Shaping a nanobody against a bacterial S4 domain protein

The target is a bacterial RNA-binding protein containing an S4 domain, and the binder is a nanobody. Each is numbered sequentially along the chain shown, without an antibody numbering scheme.

Target sequence: MSEPTDVPIRDDSIRLGQFLKLANLVESGAEAKPVIAAGEVRVNGETELRRGRQLREGDVVELGGQATRVTKGEGEIDVPW

Starting nanobody: QVQLQESGGGLVQAGGSLRLSCAASGTTSSINDMGWYRQAPGKEREFVATILRNLKAFYADSVKGRFTISRDNAKNTVYLQMNSLKPEDTAVYYCAVGLDEYDDDYYWGQGTQVTVSS

Modelled complex:
């Protein structure tokens, strides 16, 4: 598995379900709830079942063989809307 | 206000089958996800299966290969075919319906008891 891809977030934290969509780990937002509930998502190497799990800088999220790392965006505008 | 009517539970011997149904009414919106959770005595409610409007289905590892979820979008009804039942499948099964992919809340049914005897 290669190094996780960095994905910047605008705030100090983001909910896991929102992050999956932001990081393009799911093809549609409709998939975020069921894919988490089914146990397909790992956070920091551990299966995570809570879609409201708060993620912070440094956390690593894995789904479907892809890994991403939460990073803090620069300045006041890091992701449009 | 969404109303959920569950049916199909009961007592069955290990290795047997049951089919659960849950009909949703009282909404003009399309339903995003429909599914089932279960709760055994002394345990937390756990995910069983969910199916999206496009019929893509998701299952807990403990039921893959034994349970099949399906849905009839015209009737807003979800079904759970449970085969090869085991005593550890004994639980109250709850229908769960989500109207919006962004909302974490589900509408919950009253629950139906499934009891699998050895």
């Amino acid at each position: 598995m290669s190094e996780p891809t960095d994905v910047p977030i605008r705030d100090d934290s983001i909910r896991l379900g929102q992050f999956l969509k932001l990081a393009n780990l799911v093809e549609s937002g409709a998939e975020a709830k069921p894919v988490i509930a089914a146990g397909e998502v790992r956070v920091n190497g551990e299966t995570e079942l809570r879609r409201g799990r708060q993620l912070r800088e440094g956390d690593v999220v894995e789904l479907g063989g892809q890994a991403t790392r939460v990073t803090k965006g620069e300045g006041e505008i890091d992701v449009p809307w | 206000q969404v109303q959920l009517q569950e049916s199909g539970g009961g007592l069955v011997q290990a290795g047997g089958s049951l089919r659960l149904s849950c009909a949703a009414s009282g909404t003009t919106s399309s339903i995003n996800d429909m599914g089932w959770y279960r709760q055994a005595p002394g345990k937390e409610r756990e995910f069983v299966a969910t199916i999206l409007r496009n019929l893509k289905a998701f299952y807990a590892d403990s039921v893959k290969g034994r349970f099949t979820i399906s849905r009839d979008n015209a009737k807003n009804t979800v079904y759970l075919q449970m085969n090869s039942l085991k005593p550890e499948d004994t639980a109250v099964y709850y229908c769960a319906v989500g109207l919006d992919e962004y909302d974490d809340d589900y509408y919950w049914g009253q629950g139906t008891q499934v009891t699998v005897s050895s």

The site centres on a helical stretch of the target containing G29, A30, E31, K33, P34, V35, A37 and A38, with K21, R15 and R51 nearby. At the start, the binder's F47, T50, L52 and F58 rest against this stretch, and its E101 lies over the target's G29 and A30. The binder's D33, K56 and D104 form salt bridges with the target's K33, E31 and R51, respectively.

All structures and changes in binding described here are computed, not measured. Each round makes substitutions in the parent sequence, the best design up to that point, and is judged against it.

In round 1, swapping in D103Y and Y106R is predicted to leave the nanobody a far weaker binder. In the parent, both CDR3 residues meet the target's K33, D103 by a backbone hydrogen bond and Y106 by side-chain packing. The variant cannot be placed reliably. Removing an acid and adding an arginine beside a lysine plausibly creates repulsion, but neither substitution is tested alone.

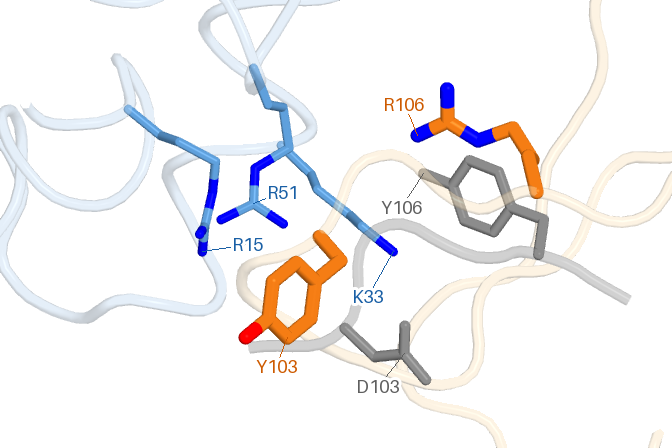
D103Y and Y106R near the target's R15, K33 and R51, with old side chains in gray, new ones in orange and target residues in blue. In every panel, a dashed line is a polar contact in that particular model; the text goes by what most predictions agree on, which may be fewer bonds.

In round 2, Y59P in CDR2 produces about the same predicted binding as the parent sequence. Tyrosine and proline alike only graze the target's A38, so the aromatic ring appears to add little. The parent is kept.

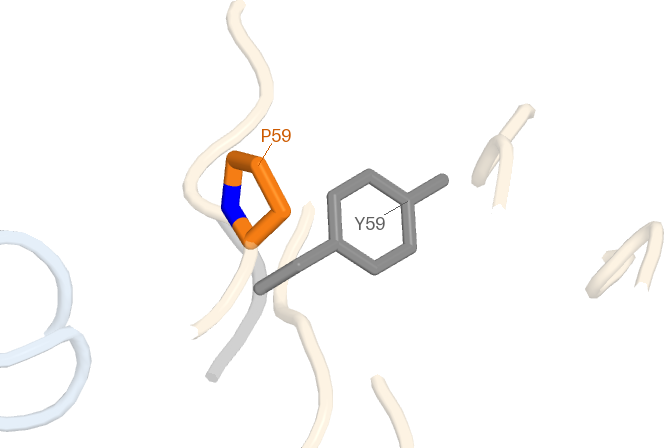
Y59P, with no target residue close enough to draw.

In round 3, modelled engagement of the target by the L52Y variant wanes sharply. The binder's L52, in CDR2, nestles against the target's A30, E31 and P34, and with tyrosine there no dependable arrangement emerges. A longer, rigid ring probably does not fit the space that leucine fills against the helix.

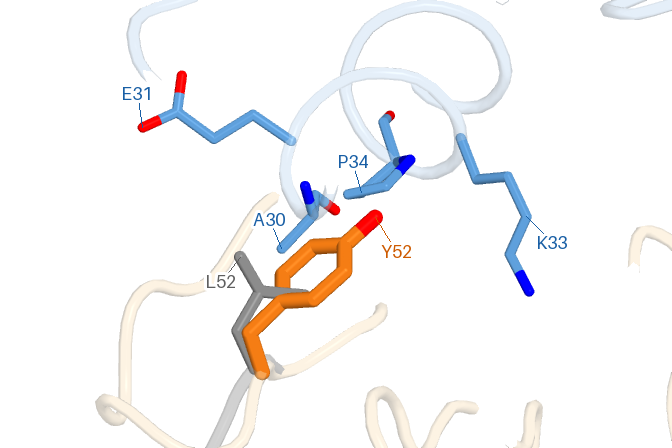
L52Y, laid onto the parent's pose, with the target's A30, E31, K33 and P34.

In round 4, D33V and F58G are expected to make the binder stick much less tightly. Valine cannot keep the salt bridge from the binder's D33, in CDR1, to the target's K33. Glycine removes the CDR2 ring that covers the target's E31, P34 and V35. The variant's position is uncertain, and either loss could be responsible.

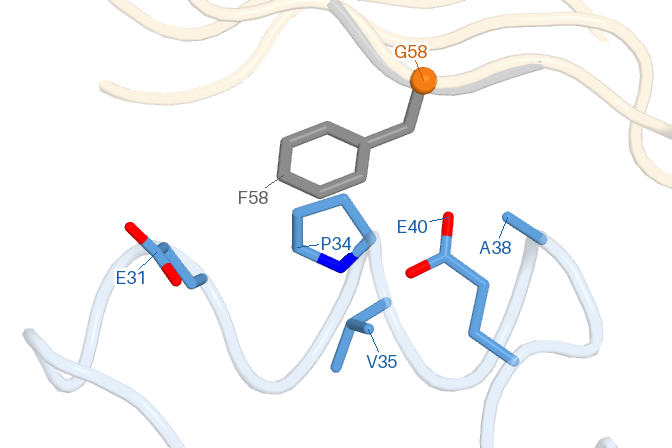
F58G, laid onto the parent's pose, with the target's E31, P34, V35, A38 and E40.

In round 5, predicted affinity following Y102D increases. The CDR3 tyrosine hydrogen bonds to the target's K21, and aspartate forms a salt bridge with the same lysine. An added negative charge plausibly suits this side of the site, where the target also presents R51. The variant becomes the parent sequence.

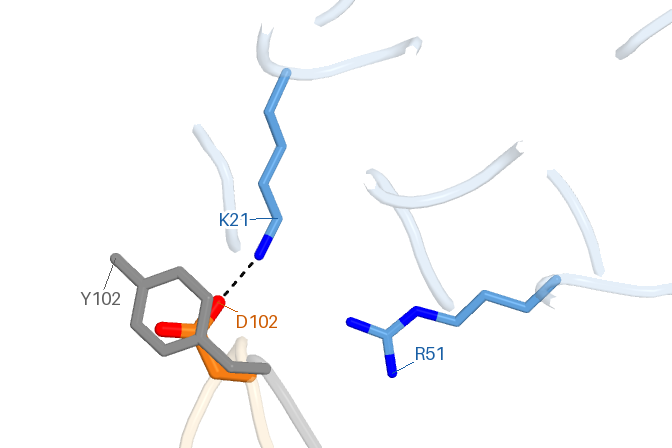
Y102D with the target's K21 and R51.

In round 6, introducing G98S, D103T and Y106L leaves a weaker binder in the prediction. Within CDR3, S98 gains a hydrogen bond to the target's K33, and T103 keeps the backbone bond to it. However, L106 loses the light touch that tyrosine has with that lysine, and the salt bridge from the binder's D33 disappears. The losses around K33 may outweigh the new bond, though the three effects cannot be separated.

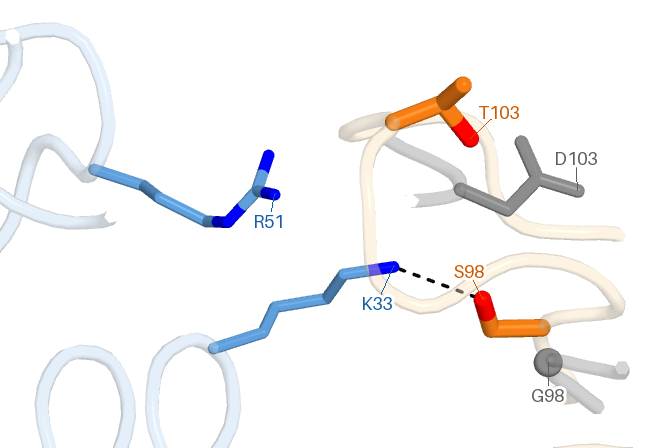
D103T and G98S with the target's K33 and R51.

In round 7, D33Q, Y59W and E101Y together produce far looser computed binding than the parent sequence. The binder's Q33 gives up the salt bridge to the target's K33 and merely brushes A30 and P34, while W59 stays marginal at A38. Y101 keeps none of the CDR3 glutamate's contacts, which include packing against the target's G29 and A30 and hydrogen bonds with A30 and R51. The bridge from the binder's D102 to K21 also goes. Removing two acids that face a basic surface is the likely cause.

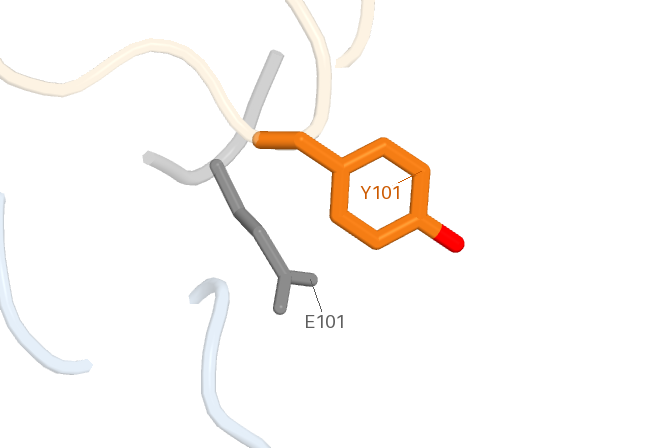
E101Y, with the parent laid onto the variant's pose and no target residue close enough to draw.

In round 8, predicted engagement by the variant carrying F58R and G98R falls steeply, and no trustworthy complex is obtained. Arginine at binder position 58 replaces the ring over the target's P34 and V35 with a flexible, charged chain. At position 98, where glycine makes no lasting contact, it could bring positive charge close to the target's K33. Either might be disruptive.

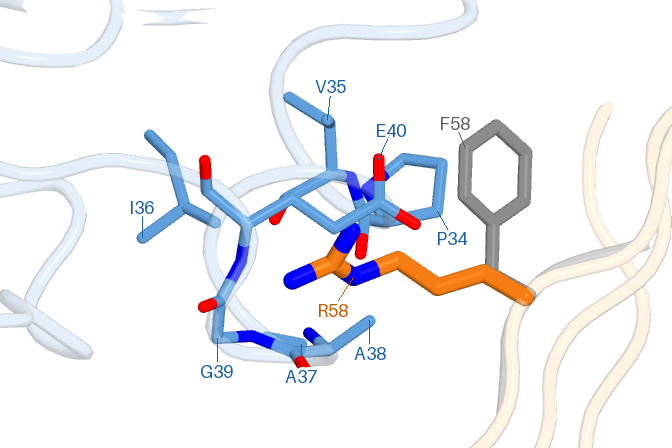
F58R, laid onto the parent's pose, with the target's P34, V35, I36, A37, A38, G39 and E40.

In round 9, F58A, Y59I and E101Q are predicted to loosen the binder's hold greatly. Alanine strips away most of the surface that the binder's F58 presents to the helix, and glutamine keeps the shape of E101 without its charge. The substitution at the peripheral position 59 seems less likely to matter, but without a reliable model of the complex the causes stay unresolved.

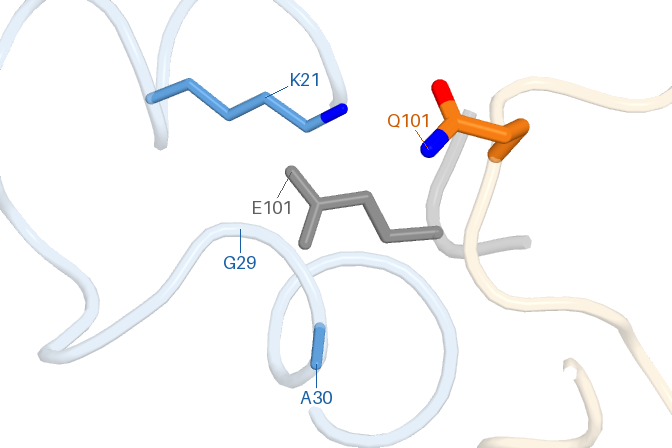
E101Q, laid onto the parent's pose, with the target's K21, G29 and A30.

In round 10, computed affinity following F58D decreases greatly, and the variant again finds no convincing placement. This time position 58 is changed alone. Aspartate cannot cover the target's P34 and V35 as phenylalanine does, and it would put negative charge near E31 and E40. Together with the glycine, arginine and alanine variants, this suggests a need for a sizeable nonpolar side chain.

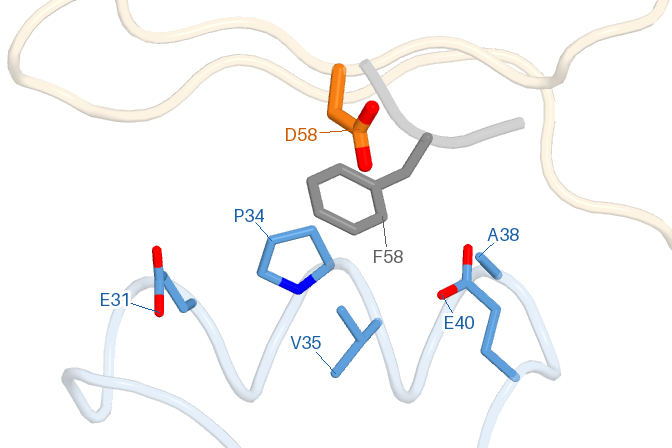
F58D with the target's E31, P34, V35, A38 and E40.

In round 11, swapping in D33S and L52V is expected to give a much weaker binder. Serine lacks the charge that pairs with the target's K33, and valine may be too short to reach A30, E31 and P34 as leucine does. The binding geometry is unresolved, so the two substitutions share the suspicion.

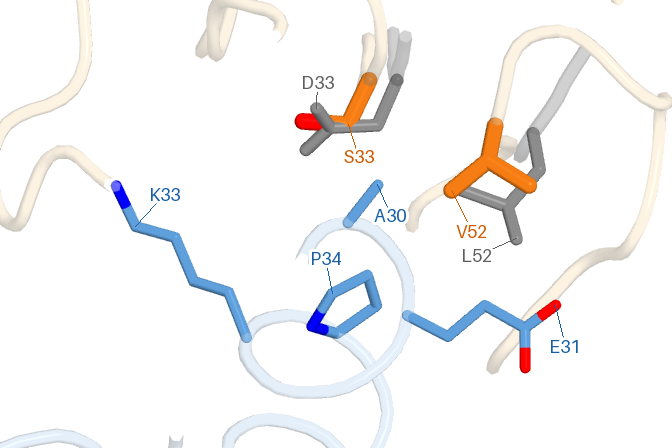
L52V and D33S with the target's A30, E31, K33 and P34.

In round 12, Y59L gives predicted binding roughly equivalent to that of the parent sequence. Leucine, like tyrosine, only skims the target's A38. Elsewhere, the binder's D103 gains a backbone hydrogen bond to R51 and its D104 a salt bridge to R15, yet these bring no clear benefit. The parent is retained.

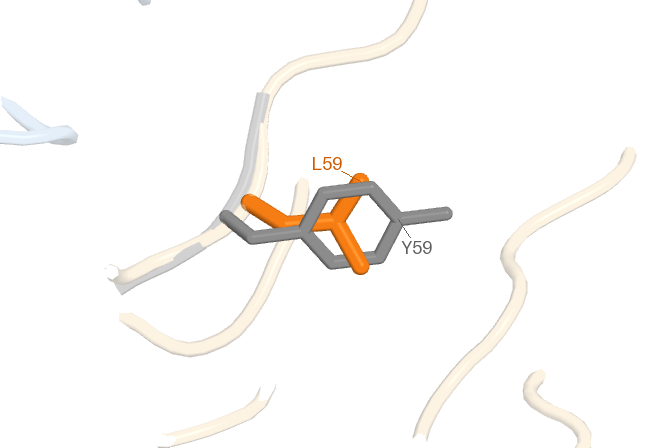
Y59L, with no target residue near enough to show.

In round 13, modelled engagement by the variant with N32L and D33E intensifies. In CDR1, leucine settles against the target's A30, which asparagine hardly reaches, and a nonpolar side chain suits alanine's methyl group. E33 keeps the negative charge but only lightly touches the target's K33 and P34, without the former salt bridge. The bonds from the binder's D103 to R51 and D104 to R15 appear again. Since they bring no clear gain in round 12, the new packing is a more attractive explanation, though unproven. Both substitutions enter the parent sequence.

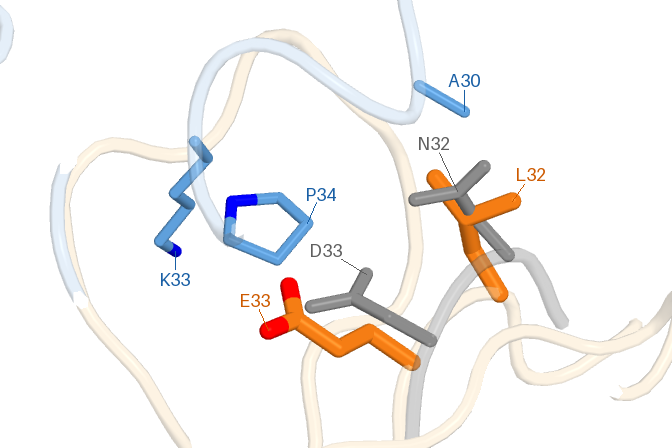
N32L and D33E with the target's A30, K33 and P34.

In round 14, L32N and F58W make the binder stick less tightly in the prediction. Restoring asparagine sacrifices the packing against the target's A30, and the backbone bond from the binder's D103 to R51 is lost. Tryptophan keeps the contacts with the target's E31, P34 and V35 and extends to A38. A larger ring can thus be accommodated, but whether it helps or harms is obscured by the reversion.

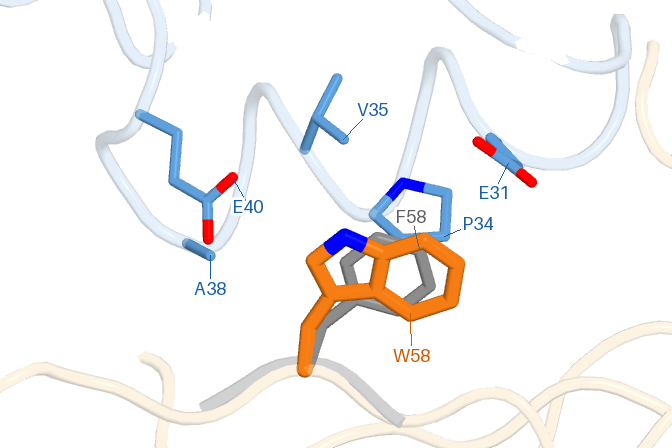
F58W with the target's E31, P34, V35, A38 and E40.

In round 15, predicted affinity following D102Y is about maintained. In this parent the binder's D102 no longer bridges to the target's K21, and either side chain just grazes R51. The variant also gains a backbone hydrogen bond from its D104 to the target's K33. The advantage of aspartate in round 5 therefore seems to depend on the surrounding sequence. D102 stays.

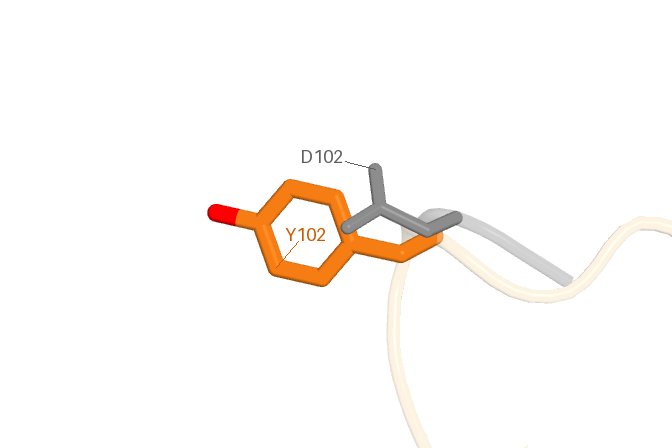
D102Y, with no target residue close enough to draw.

In round 16, introducing S29F, Y59P and G98S is predicted to yield a stronger binder. Position 29 in CDR1 makes no lasting contact as serine or phenylalanine, and P59 remains at the fringe of the target's A38. S98 adds a hydrogen bond to the target's K33, which glycine has no side chain to make, and the binder's E33 now rests against P34. The serine offers the most direct explanation, but it also occurs in the weaker variant of round 6 and is never tested alone. All three substitutions are carried forward.

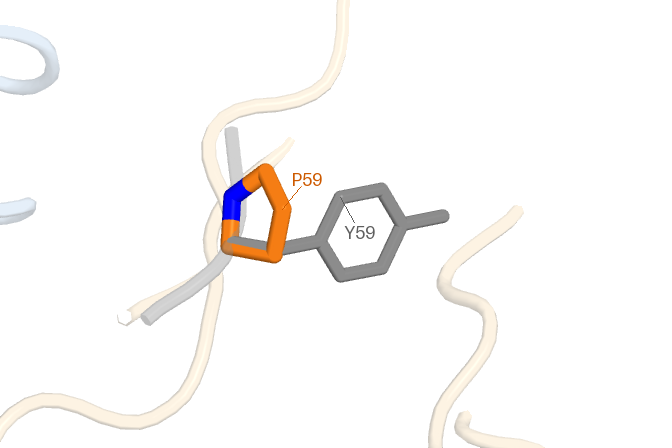
Y59P, with no target residue near enough to show.

In round 17, R53K leaves computed binding essentially level with the parent sequence. Neither basic side chain at this CDR2 position holds a steady contact with the target, so the exchange has little to disturb. Arginine is kept.

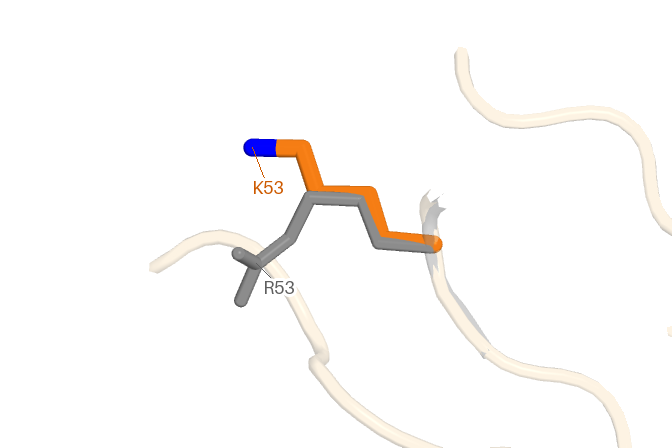
R53K, with no target residue close enough to draw.

In round 18, predicted engagement by the E33Q variant drops sharply. In this parent, the binder's E33 forms a salt bridge with the target's K33 and lies against P34. Glutamine only brushes these residues and A30, and a new contact from the binder's T50 to P34 does not compensate. Because the two side chains are nearly the same size, the result points to charge, consistent with every other variant that removes this acid.

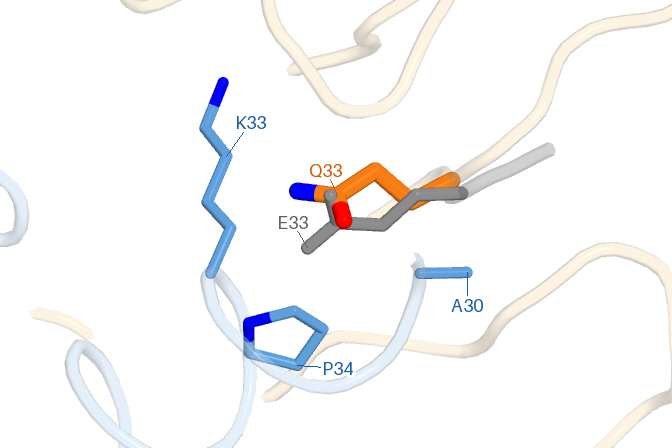
E33Q with the target's A30, K33 and P34.

The best design is the one from round 16, carrying S29F, N32L, D33E, Y59P, G98S and Y102D. It is predicted to bind far better than the starting nanobody, with a confidently modelled interface.

Final nanobody: QVQLQESGGGLVQAGGSLRLSCAASGTTFSILEMGWYRQAPGKEREFVATILRNLKAFPADSVKGRFTISRDNAKNTVYLQMNSLKPEDTAVYYCAVSLDEDDDDYYWGQGTQVTVSS

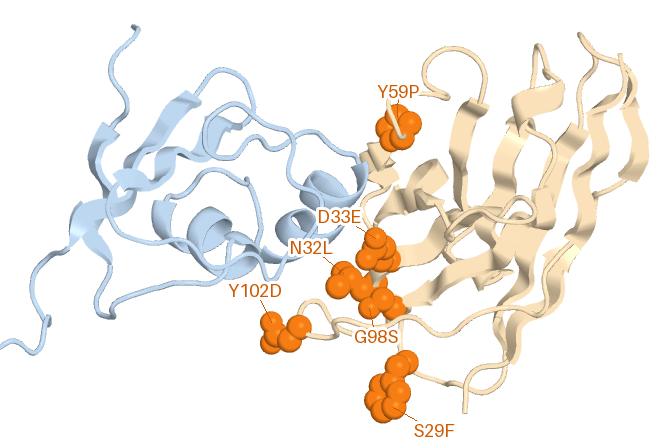
The final complex, with the target in pale blue, the binder in pale orange and side chains that differ from the start as orange spheres.

The predictions favor a binder that covers the target's helix with nonpolar side chains and meets its basic residues with acids. The cover comes from the binder's F58 over E31, P34 and V35, L52 against A30 and E31, and L32 against A30. The target's K33 calls for an acid at binder position 33, joined in the best design by a hydrogen bond from S98 and packing from Y106. The acidic CDR3 run from E101 to D104 engages the target's K21, R51 and R15, although position 102 can also be tyrosine. The binder's F47 against A37 and A38, and its K56 paired with E31, persist but are untested.

Binder position 59 tolerates proline or leucine, and position 53 accepts lysine. The predictions argue most clearly against neutralizing position 33, placing an acid at 58 or putting tyrosine at 52. On the weaker evidence of combined substitutions, they also discourage shrinking 52 or 58, replacing E101 and bringing arginine near the target's K33.